An arginine on an exposed strand lay at the centre of the site studied here, flanked by aromatic and hydrophobic side chains. It belonged to the target, a Defence against restriction A C-terminal domain-containing protein from Lachnospiraceae, possibly represented by a single domain. The binder was an antibody Fv.

Target sequence: MKLYKYYTLRRPPAPGAIPMEGIFHVRDFNGCKLCKRIMNTAWGLALYTRRLEPEEIRQYELAYGGKVEEAR

Starting design: VH: EVQLVESGGGLVQPGGSLRLSCAASGFTFSSYEIHWVRQAPGKGLEWVASIWVGSGDTYYADSVKGRFTISADTSKNTAYLQMNSLRAEDTAVYYCARALGIDLVTGFAYWGQGTLVTVSS VL: DIQMTQSPSSLSASVGDRVTITCRASQSILFGLAWYQQKPGKAPKLLIYSASTLQSGVPSRFSGSRSGTDFTLTISSLQPEDFATYYCQQYLRYPYTFGQGTKVEIK

In silico complex, binder last:
């Protein structure tokens, strides 16, 4: 199953702060953390079974983080 | 091959201190989170602490907060658990663990063999 | 904190039996649930992650499912090597929490 990762830039990943359609998993970082992968701070991440639309990304102030990394 | 090897366990008196090591190999250490999970004899698993190696951010279970300090040395590919003010209830096998990927979306896929800490007078 | 309530605490079954272990989360964790197998003297082994995804190298007789906050581990046909203790774990939010474990004994 392909999962698509987005970081939440402004607030913890919760209903109202992220789109709920296609939501699979969230991680709450328990505060605002520097995330070097996106060169920005983040409050958490959300995983979706779909890519989000550009308007959703802008509206919810998210940053695309790529597909879920699989260990080999 | 991903490997985690714990060391530093032993017998210590209540109120004492001990430092555990988790030597890592086979992956880019600074990209991952390292977790400590403990298991008291005959009991279940308890998450203890986590470190985001690259950023240095740390998290602790309430039962150890203020007494234990997790850290990492990227030059040695080693995470540490400094345990101070030890109590009998800290007696456990201590494991270090890592998720399958860097985002902890899989639970803990890699575990060390564990190191026993016994806190007893 | 998210509590994980696992049942039963122990069970006895025969080789070939279908075994079901359940785990309930005290609040939504979406699919952020893992199952582990642990044999005496060994570290836990990841069986299933994301509630239903089988880890590489794990036999297909193991499966996981979710209904809301209720999660199930199923062993379709119990084998002698499945004697172990099984744990669920949520990894959505700190503090990460495990169920208390289910000991599976072979009759």
């Amino acid at each position: 199953m392909k999962l698509y990762k987005y970081y939440t830039l402004r607030r913890p990943p919760a209903p109202g702060a992220i789109p709920m359609e296609g939501i699979f998993h969230v991680r709450d970082f328990n505060g605002c953390k520097l995330c070097k992968r996106i060169m920005n701070t983040a409050w958490g991440l959300a995983l979706y079974t779909r890519r989000l639309e550009p308007e959703e990304i802008r509206q919810y102030e998210l940053a695309y983080g790529g597909k879920v990394e699989e260990a080999r | 091959e991903v490997q985690l090897v714990e060391s530093g366990g032993g017998l210590v008196q209540p109120g004492g201190s001990l430092r555990l090591s988790c030597a890592a190999s086979g992956f880019t250490f600074s990209s991952y989170e390292i977790h400590w999970v403990r298991q008291a004899p005959g009991k279940g698993l308890e998450w203890v602490a986590s470190i985001w190696v690259g950023s240095g951010d740390t998290y602790y279970a309430d039962s150890v907060k203020g007494r234990f300090t997790i850290s990492a040395d990227t030059s040695k590919n080693t995470a540490y658990l400094q345990m101070n003010s030890l109590r009998a209830e800290d007696t456990a096998v201590y494991y270090c663990a890592r998720a399958l990927g860097i985002d902890l979306v899989t639970g803990f896929a890699y575990w060390g063999q564990g190191t026993l800490v016994t806190v007893s007078s | 904190d998210i509590q994980m309530t696992q049942s039963p605490s122990s069970l006895s079954a025969s080789v070939g039996d279908r075994v079901t272990i359940t785990c309930r989360a005290s609040q939504s964790i979406l699919f952020g649930l893992a199952w582990y197998q642990q044999k005496p003297g060994k570290a836990p082994k990841l069986l299933i992650y994301s509630a239903s995804t089988l880890q590489s190298g794990v036999p297909s007789r193991f499966s996981g499912s979710r209904s809301g906050t209720d999660f199930t581990l199923t062993i379709s046909s119990l084998q002698p090597e499945d004697f172990a203790t099984y744990y669920c774990q949520q990894y959505l939010r700190y503090p990460y929490t495990f169920g208390q474990g289910t000991k599976v004994e072979i009759k």

All structures and binding effects were computed, not measured, and may be mistaken. Numbering runs sequentially along each chain rather than following an antibody scheme. Residues marked heavy or light belong to the antibody, and unmarked residues to the target. Each variant was built on and compared with the incumbent, the best design up to that point.

Heavy V105K replaced a CDR-H3 valine that packed against L47. Modeling suggested that the binder lost much of its affinity as a result. No reliable pose emerged, but a long, charged side chain may have fitted poorly where the valine lay in this arrangement of the complex.

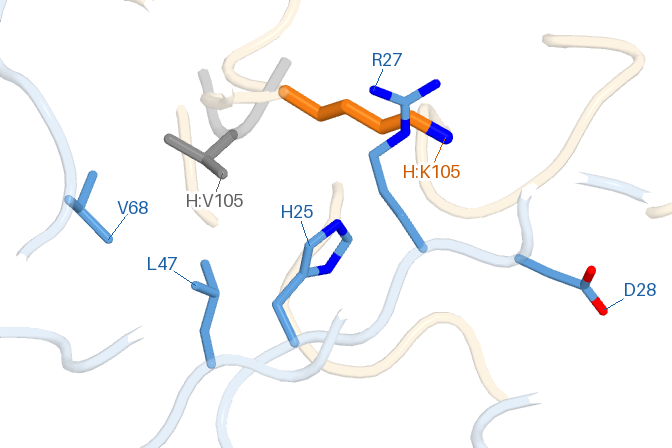
Heavy V105K superposed on the earlier pose near H25, R27 and L47, with the old side chain gray, the new one orange and target residues blue. Only one of the repeated predictions is pictured each time, with dashes for its possible hydrogen bonds; a bond that most other predictions lack is treated as absent in the text.

Heavy E33D shortened the CDR-H1 glutamate that formed a salt bridge with R27, the central arginine. Predicted binding trailed far behind that of the incumbent, and the complex could not be placed with confidence. Because the charge was preserved, the likely problem was reach: aspartate is one methylene shorter.

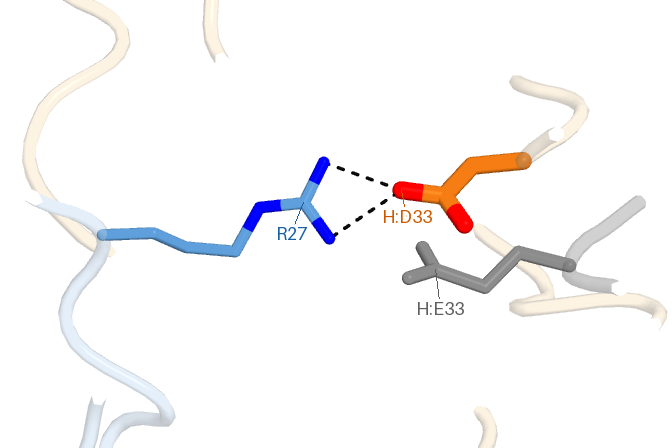
Heavy E33D beside R27.

Light G32S added a side chain to a CDR-L1 glycine that only grazed H25. Introducing it decreased the predicted affinity. The pose became uncertain, and so slight an original contact did not explain the loss.

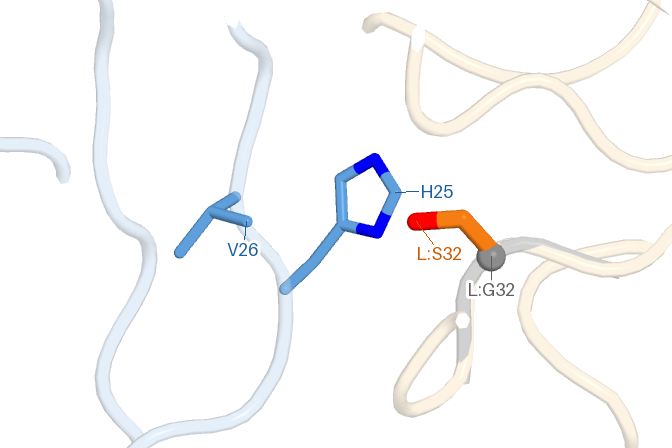
Light G32S superposed on the earlier pose near H25 and V26.

Heavy D103N neutralized a CDR-H3 aspartate that formed a salt bridge with K5, hydrogen-bonded to Y7 and packed against K5 and L45. The model suggested much looser binding and offered no dependable pose. Asparagine is nearly the same size as aspartate, which pointed to the charge paired with K5 as the important feature.

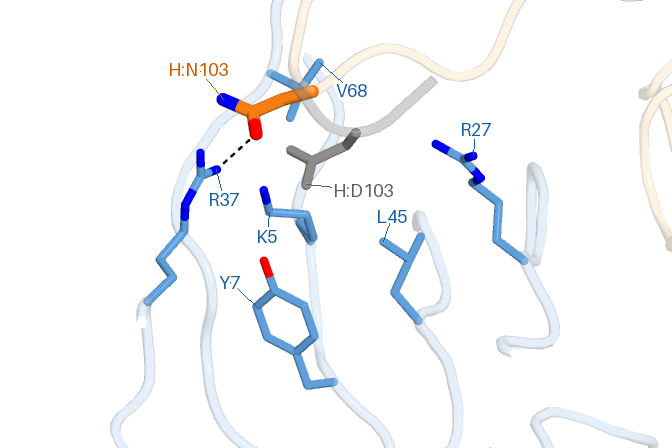
Heavy D103N with K5, Y7 and L45.

Light G32A+Y91D+Y94W altered the glycine near H25 and two CDR-L3 tyrosines, the first packed against H25 and the second hydrogen-bonded to R27. The variant was predicted to bind far more strongly and became the incumbent. In a shifted pose, light W94 packed against N30 and hydrogen-bonded to it through the backbone, while light A32 and light D91 touched the target only marginally. Heavy D57 gained a salt bridge with K33, heavy L104 took over the L47 contact from heavy V105, and the latter's backbone bonded to H25. The benefit may have come from this overall reseating and could not be assigned to one substitution.

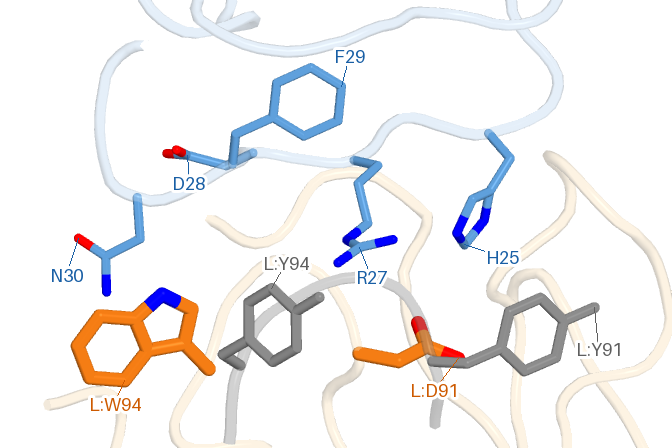
Light Y91D+Y94W alongside H25, R27 and N30.

Light Y96R replaced a CDR-L3 tyrosine that hydrogen-bonded to R27. Modeling indicated a large loss of affinity. The new arginine sat close to R27, and repulsion between the two probably unsettled the interface, which also lost the salt bridge from heavy D57 to K33 and the bond from heavy V105 to H25.

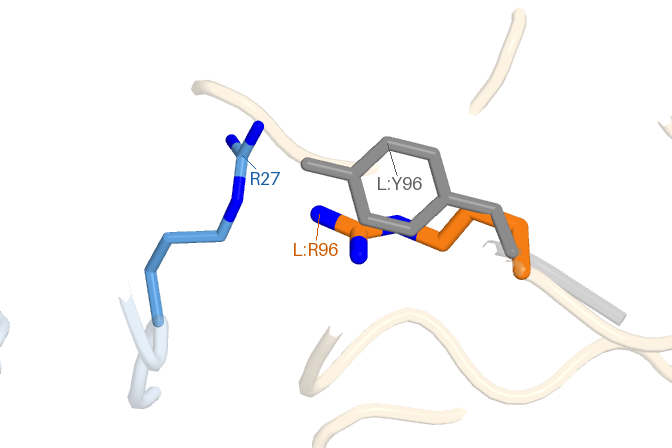
Light Y96R beside R27.

Light L92Q changed a CDR-L3 leucine that packed against V26, R27 and D28 and shared a backbone-to-backbone hydrogen bond with D28. Computed binding fell well short of the incumbent's. Glutamine kept the backbone bond but packed only against V26, and a new hydrogen bond from light D91 to H25 did not compensate. A polar side chain apparently covered this strand less well.

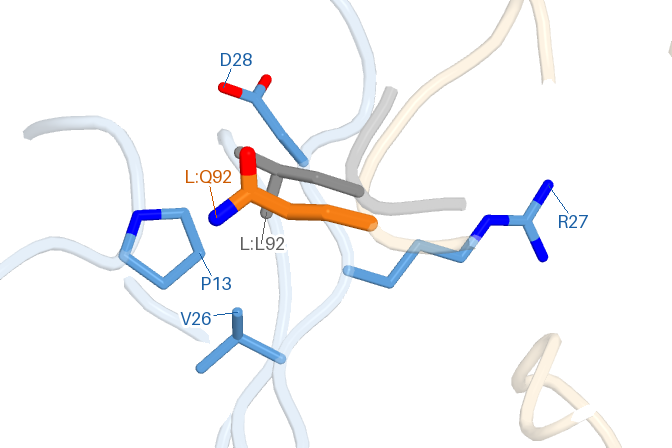
Light L92Q with V26, R27 and D28.

Heavy E33R+Y59K was combined with light L30D. The original residues had, respectively, paired with R27, packed against and hydrogen-bonded to K33, and rested on P15 and V26. Introducing the three sharply decreased predicted affinity and left no credible pose. Each was chemically suspect, as two put positive charge near basic residues and the third put a carboxylate on a hydrophobic patch, but their effects were not separated.

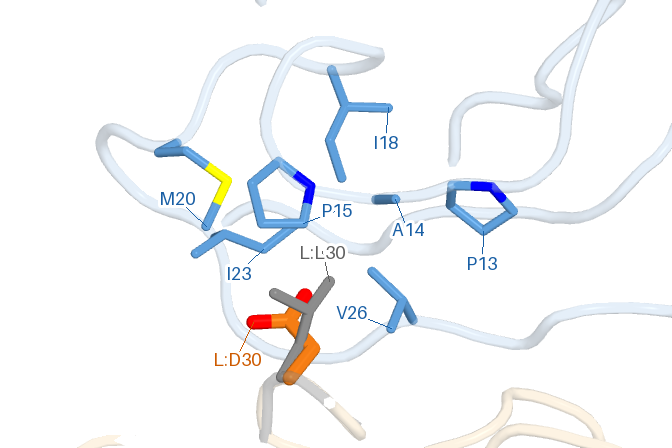
Light L30D superposed on the earlier pose near P15, M20 and V26.

Heavy L100S accompanied light A32P+L92Y. Heavy L100 had no stable target contact, light A32 grazed H25 and V26, and light L92 lay along V26 to D28. The modeled complex suggested looser binding. Yet the proline packed against H25 and V26, the tyrosine kept the leucine's contacts and bonded to the P13 backbone, and the serine brushed A71 and R72. Light F31 also gained packing, although light S50 left F24. These mostly added contacts did not account for the decline.

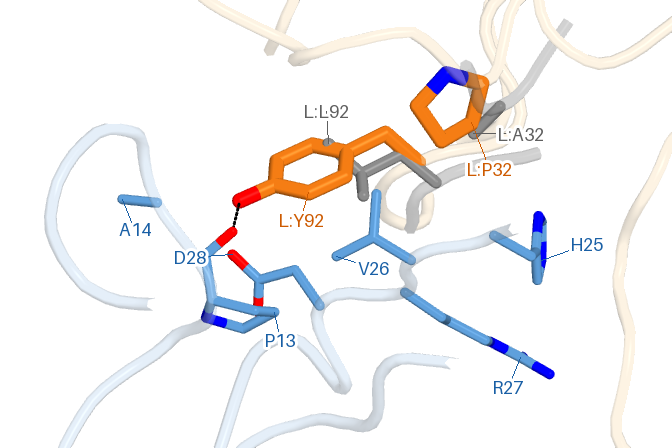
Light A32P+L92Y with P13, H25, V26, R27 and D28.

Light F31I exchanged a CDR-L1 phenylalanine that packed against I23. The variant was expected to bind more strongly and was carried forward. Isoleucine reached both I23 and F24, while light S28 gained P15 and light L30 gained P13 and A14, although light S50 lost its packing on F24. The smaller, branched side chain may have let CDR-L1 settle closer to the target's proline-rich loop.

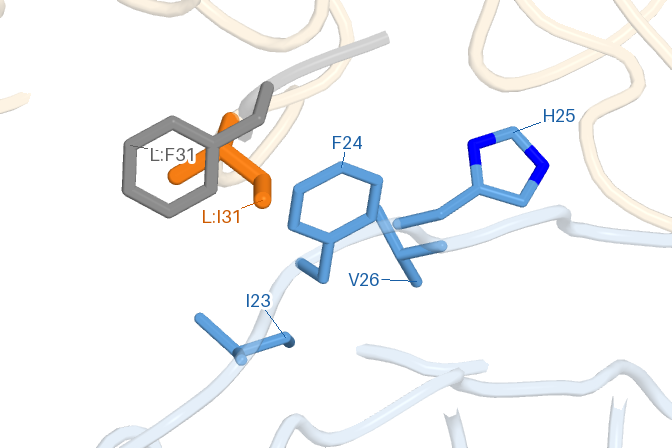
Light F31I with I23 and F24.

Heavy V105K was then revisited in the new background, where the valine packed against R27 and its backbone bonded to H25. Modeling suggested a gain in affinity, and this variant became the incumbent. Lysine packed against R27 and L45, and its backbone bonded to both H25 and R27. Light T53 gained packing on F24, light Y96 packing on R27, and light D91 a backbone bond to R27. The reversal from the earlier result probably reflected the shifted pose, in which this position no longer rested on L47.

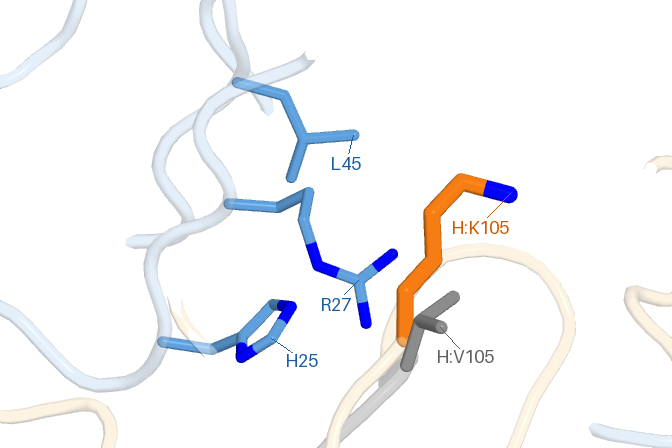
Heavy V105K with H25, R27 and L45.

Light R93D reversed the charge of a CDR-L3 arginine that formed a salt bridge with D28 and packed against D28 and N30. Predicted binding was far below the incumbent's, with no well-defined pose. An attraction to D28 had presumably become a repulsion.

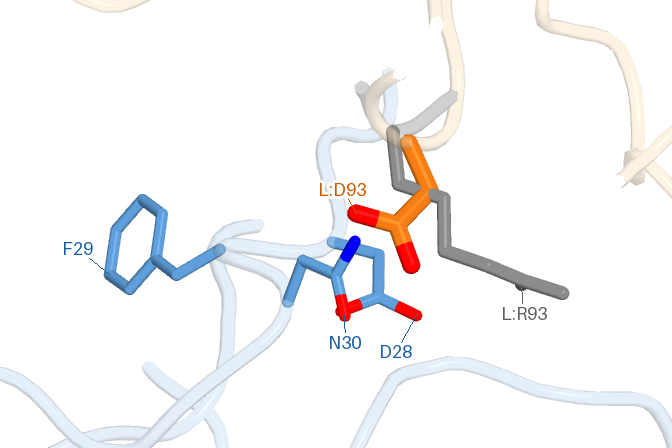
Light R93D superposed on the earlier pose near D28 and N30.

Heavy Y32I joined light L92W+W94D, altering a marginal contact with A71, the packing along V26 to D28, and the contact with N30. Introducing them greatly decreased computed affinity, and the pose was unresolved. Added bulk on the strand and loss of the ring against N30 were both plausible causes, but neither was isolated.

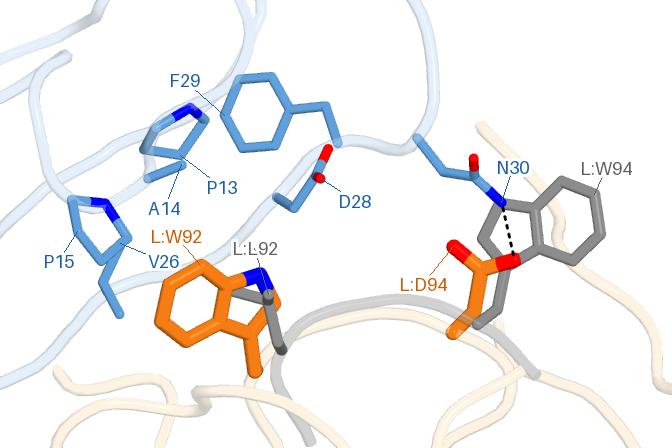
Light L92W+W94D with V26, D28 and N30.

Light Y96H replaced the tyrosine that by now both hydrogen-bonded to and packed against R27. The model pointed to looser binding. Histidine kept the hydrogen bond but not the packing, and light R93 no longer packed on N30. The smaller, more polar ring probably gave the arginine less surface to lie against.

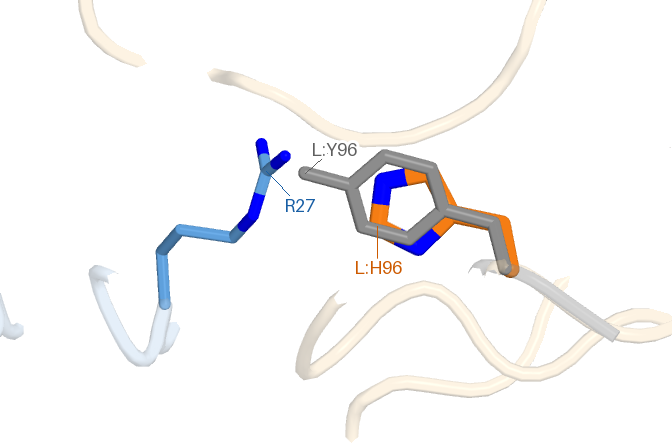
Light Y96H beside R27.

Heavy L104A and light I31G+R93S trimmed three side chains, which had contacted F24, H25 and L47; I23 and F24; and D28 and N30, respectively. The variant was predicted to bind far less strongly and had no trustworthy pose. Removing hydrophobic packing and a salt bridge together probably cost too much, though the individual shares were unknown.

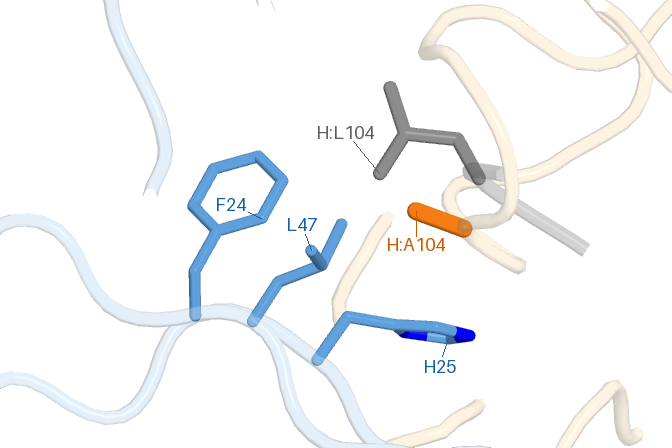
Heavy L104A with F24, H25 and L47.

Heavy D57E was paired with light T53R+L92W, at positions that formed a salt bridge with K33, packed on F24 and covered V26 to D28. Modeling suggested a steep loss of affinity. The salt bridge and F24 contact survived, but tryptophan reached P13 instead of R27. Light L30 lost P13 and M20, and heavy L104 lost H25. The large ring may have crowded its neighbours, although the other substitutions could have contributed.

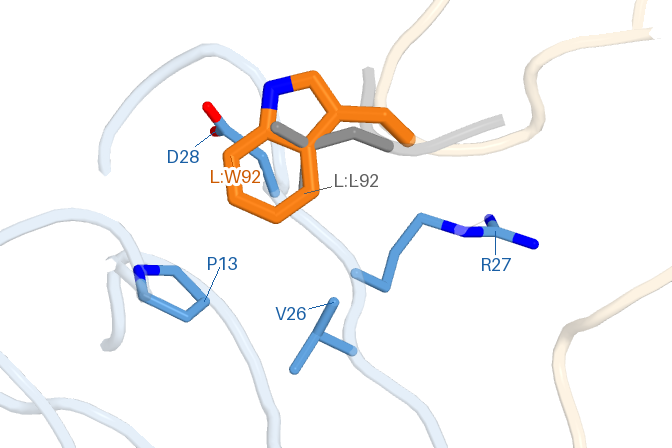
Light L92W with P13, V26, R27 and D28.

Light Y96F removed only the hydroxyl from the tyrosine that bonded to and packed against R27. Predicted binding resembled that of the incumbent, which was retained. Phenylalanine kept the packing without the hydrogen bond. Together with the histidine result, this implied that the ring mattered more than the bond.

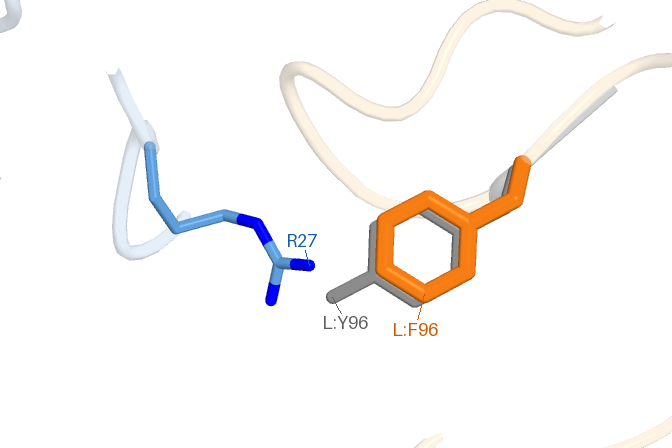
Light Y96F beside R27.

Heavy G26E came with light L30A+Y96Q. The glycine had no stable target contact, the leucine packed against P13, A14, P15, M20 and V26, and the tyrosine engaged R27. Introducing the set strongly decreased predicted affinity, and no pose could be assigned reliably. Loss of either light-chain packing surface could have been responsible, and an effect of the heavy-chain substitution was not excluded.

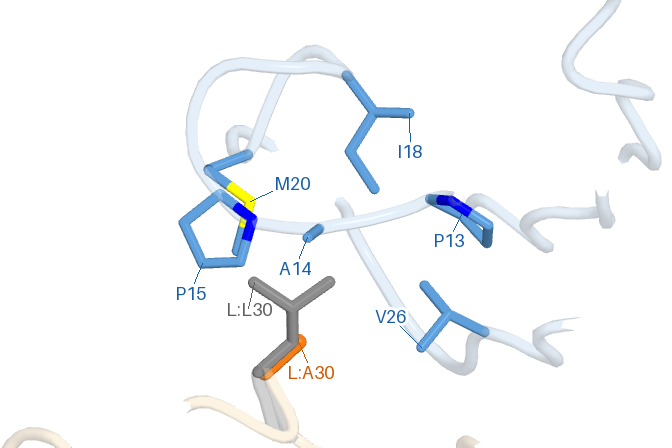
Light L30A with P13, A14, P15, M20 and V26.

The best design overall carried heavy V105K and light F31I+G32A+Y91D+Y94W. It was predicted to bind far better than the starting design, with a confidently modeled interface.

Final design: VH: EVQLVESGGGLVQPGGSLRLSCAASGFTFSSYEIHWVRQAPGKGLEWVASIWVGSGDTYYADSVKGRFTISADTSKNTAYLQMNSLRAEDTAVYYCARALGIDLKTGFAYWGQGTLVTVSS VL: DIQMTQSPSSLSASVGDRVTITCRASQSILIALAWYQQKPGKAPKLLIYSASTLQSGVPSRFSGSRSGTDFTLTISSLQPEDFATYYCQQDLRWPYTFGQGTKVEIK

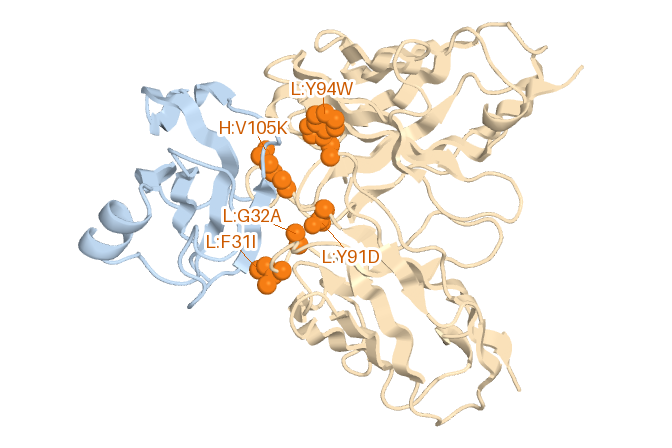
The final complex, with the target pale blue, the binder pale orange and side chains differing from the start shown as orange spheres.

The predictions favored a binder that enclosed R27 with a full-length glutamate at heavy 33 and a tyrosine or phenylalanine ring at light 96. They also favored complementary charges around it: aspartate at heavy 103 for K5 and arginine at light 93 for D28. Heavy D57 paired with K33, though it was never tested alone. Along the strand and adjoining loops, the preferred side chains were aliphatic, with leucine at light 92 and isoleucine at light 31. Leucines at light 30 and heavy 104, and tryptophan at light 94 against N30, were supported only by contacts and combined substitutions. Lysine at heavy 105 was favored only in the later background, after the pose had shifted. The models argued against like charges beside R27 or D28, shortening or neutralizing the key acids, a polar replacement at light 92 and, less certainly, trimming the hydrophobic side chains or enlarging light 92.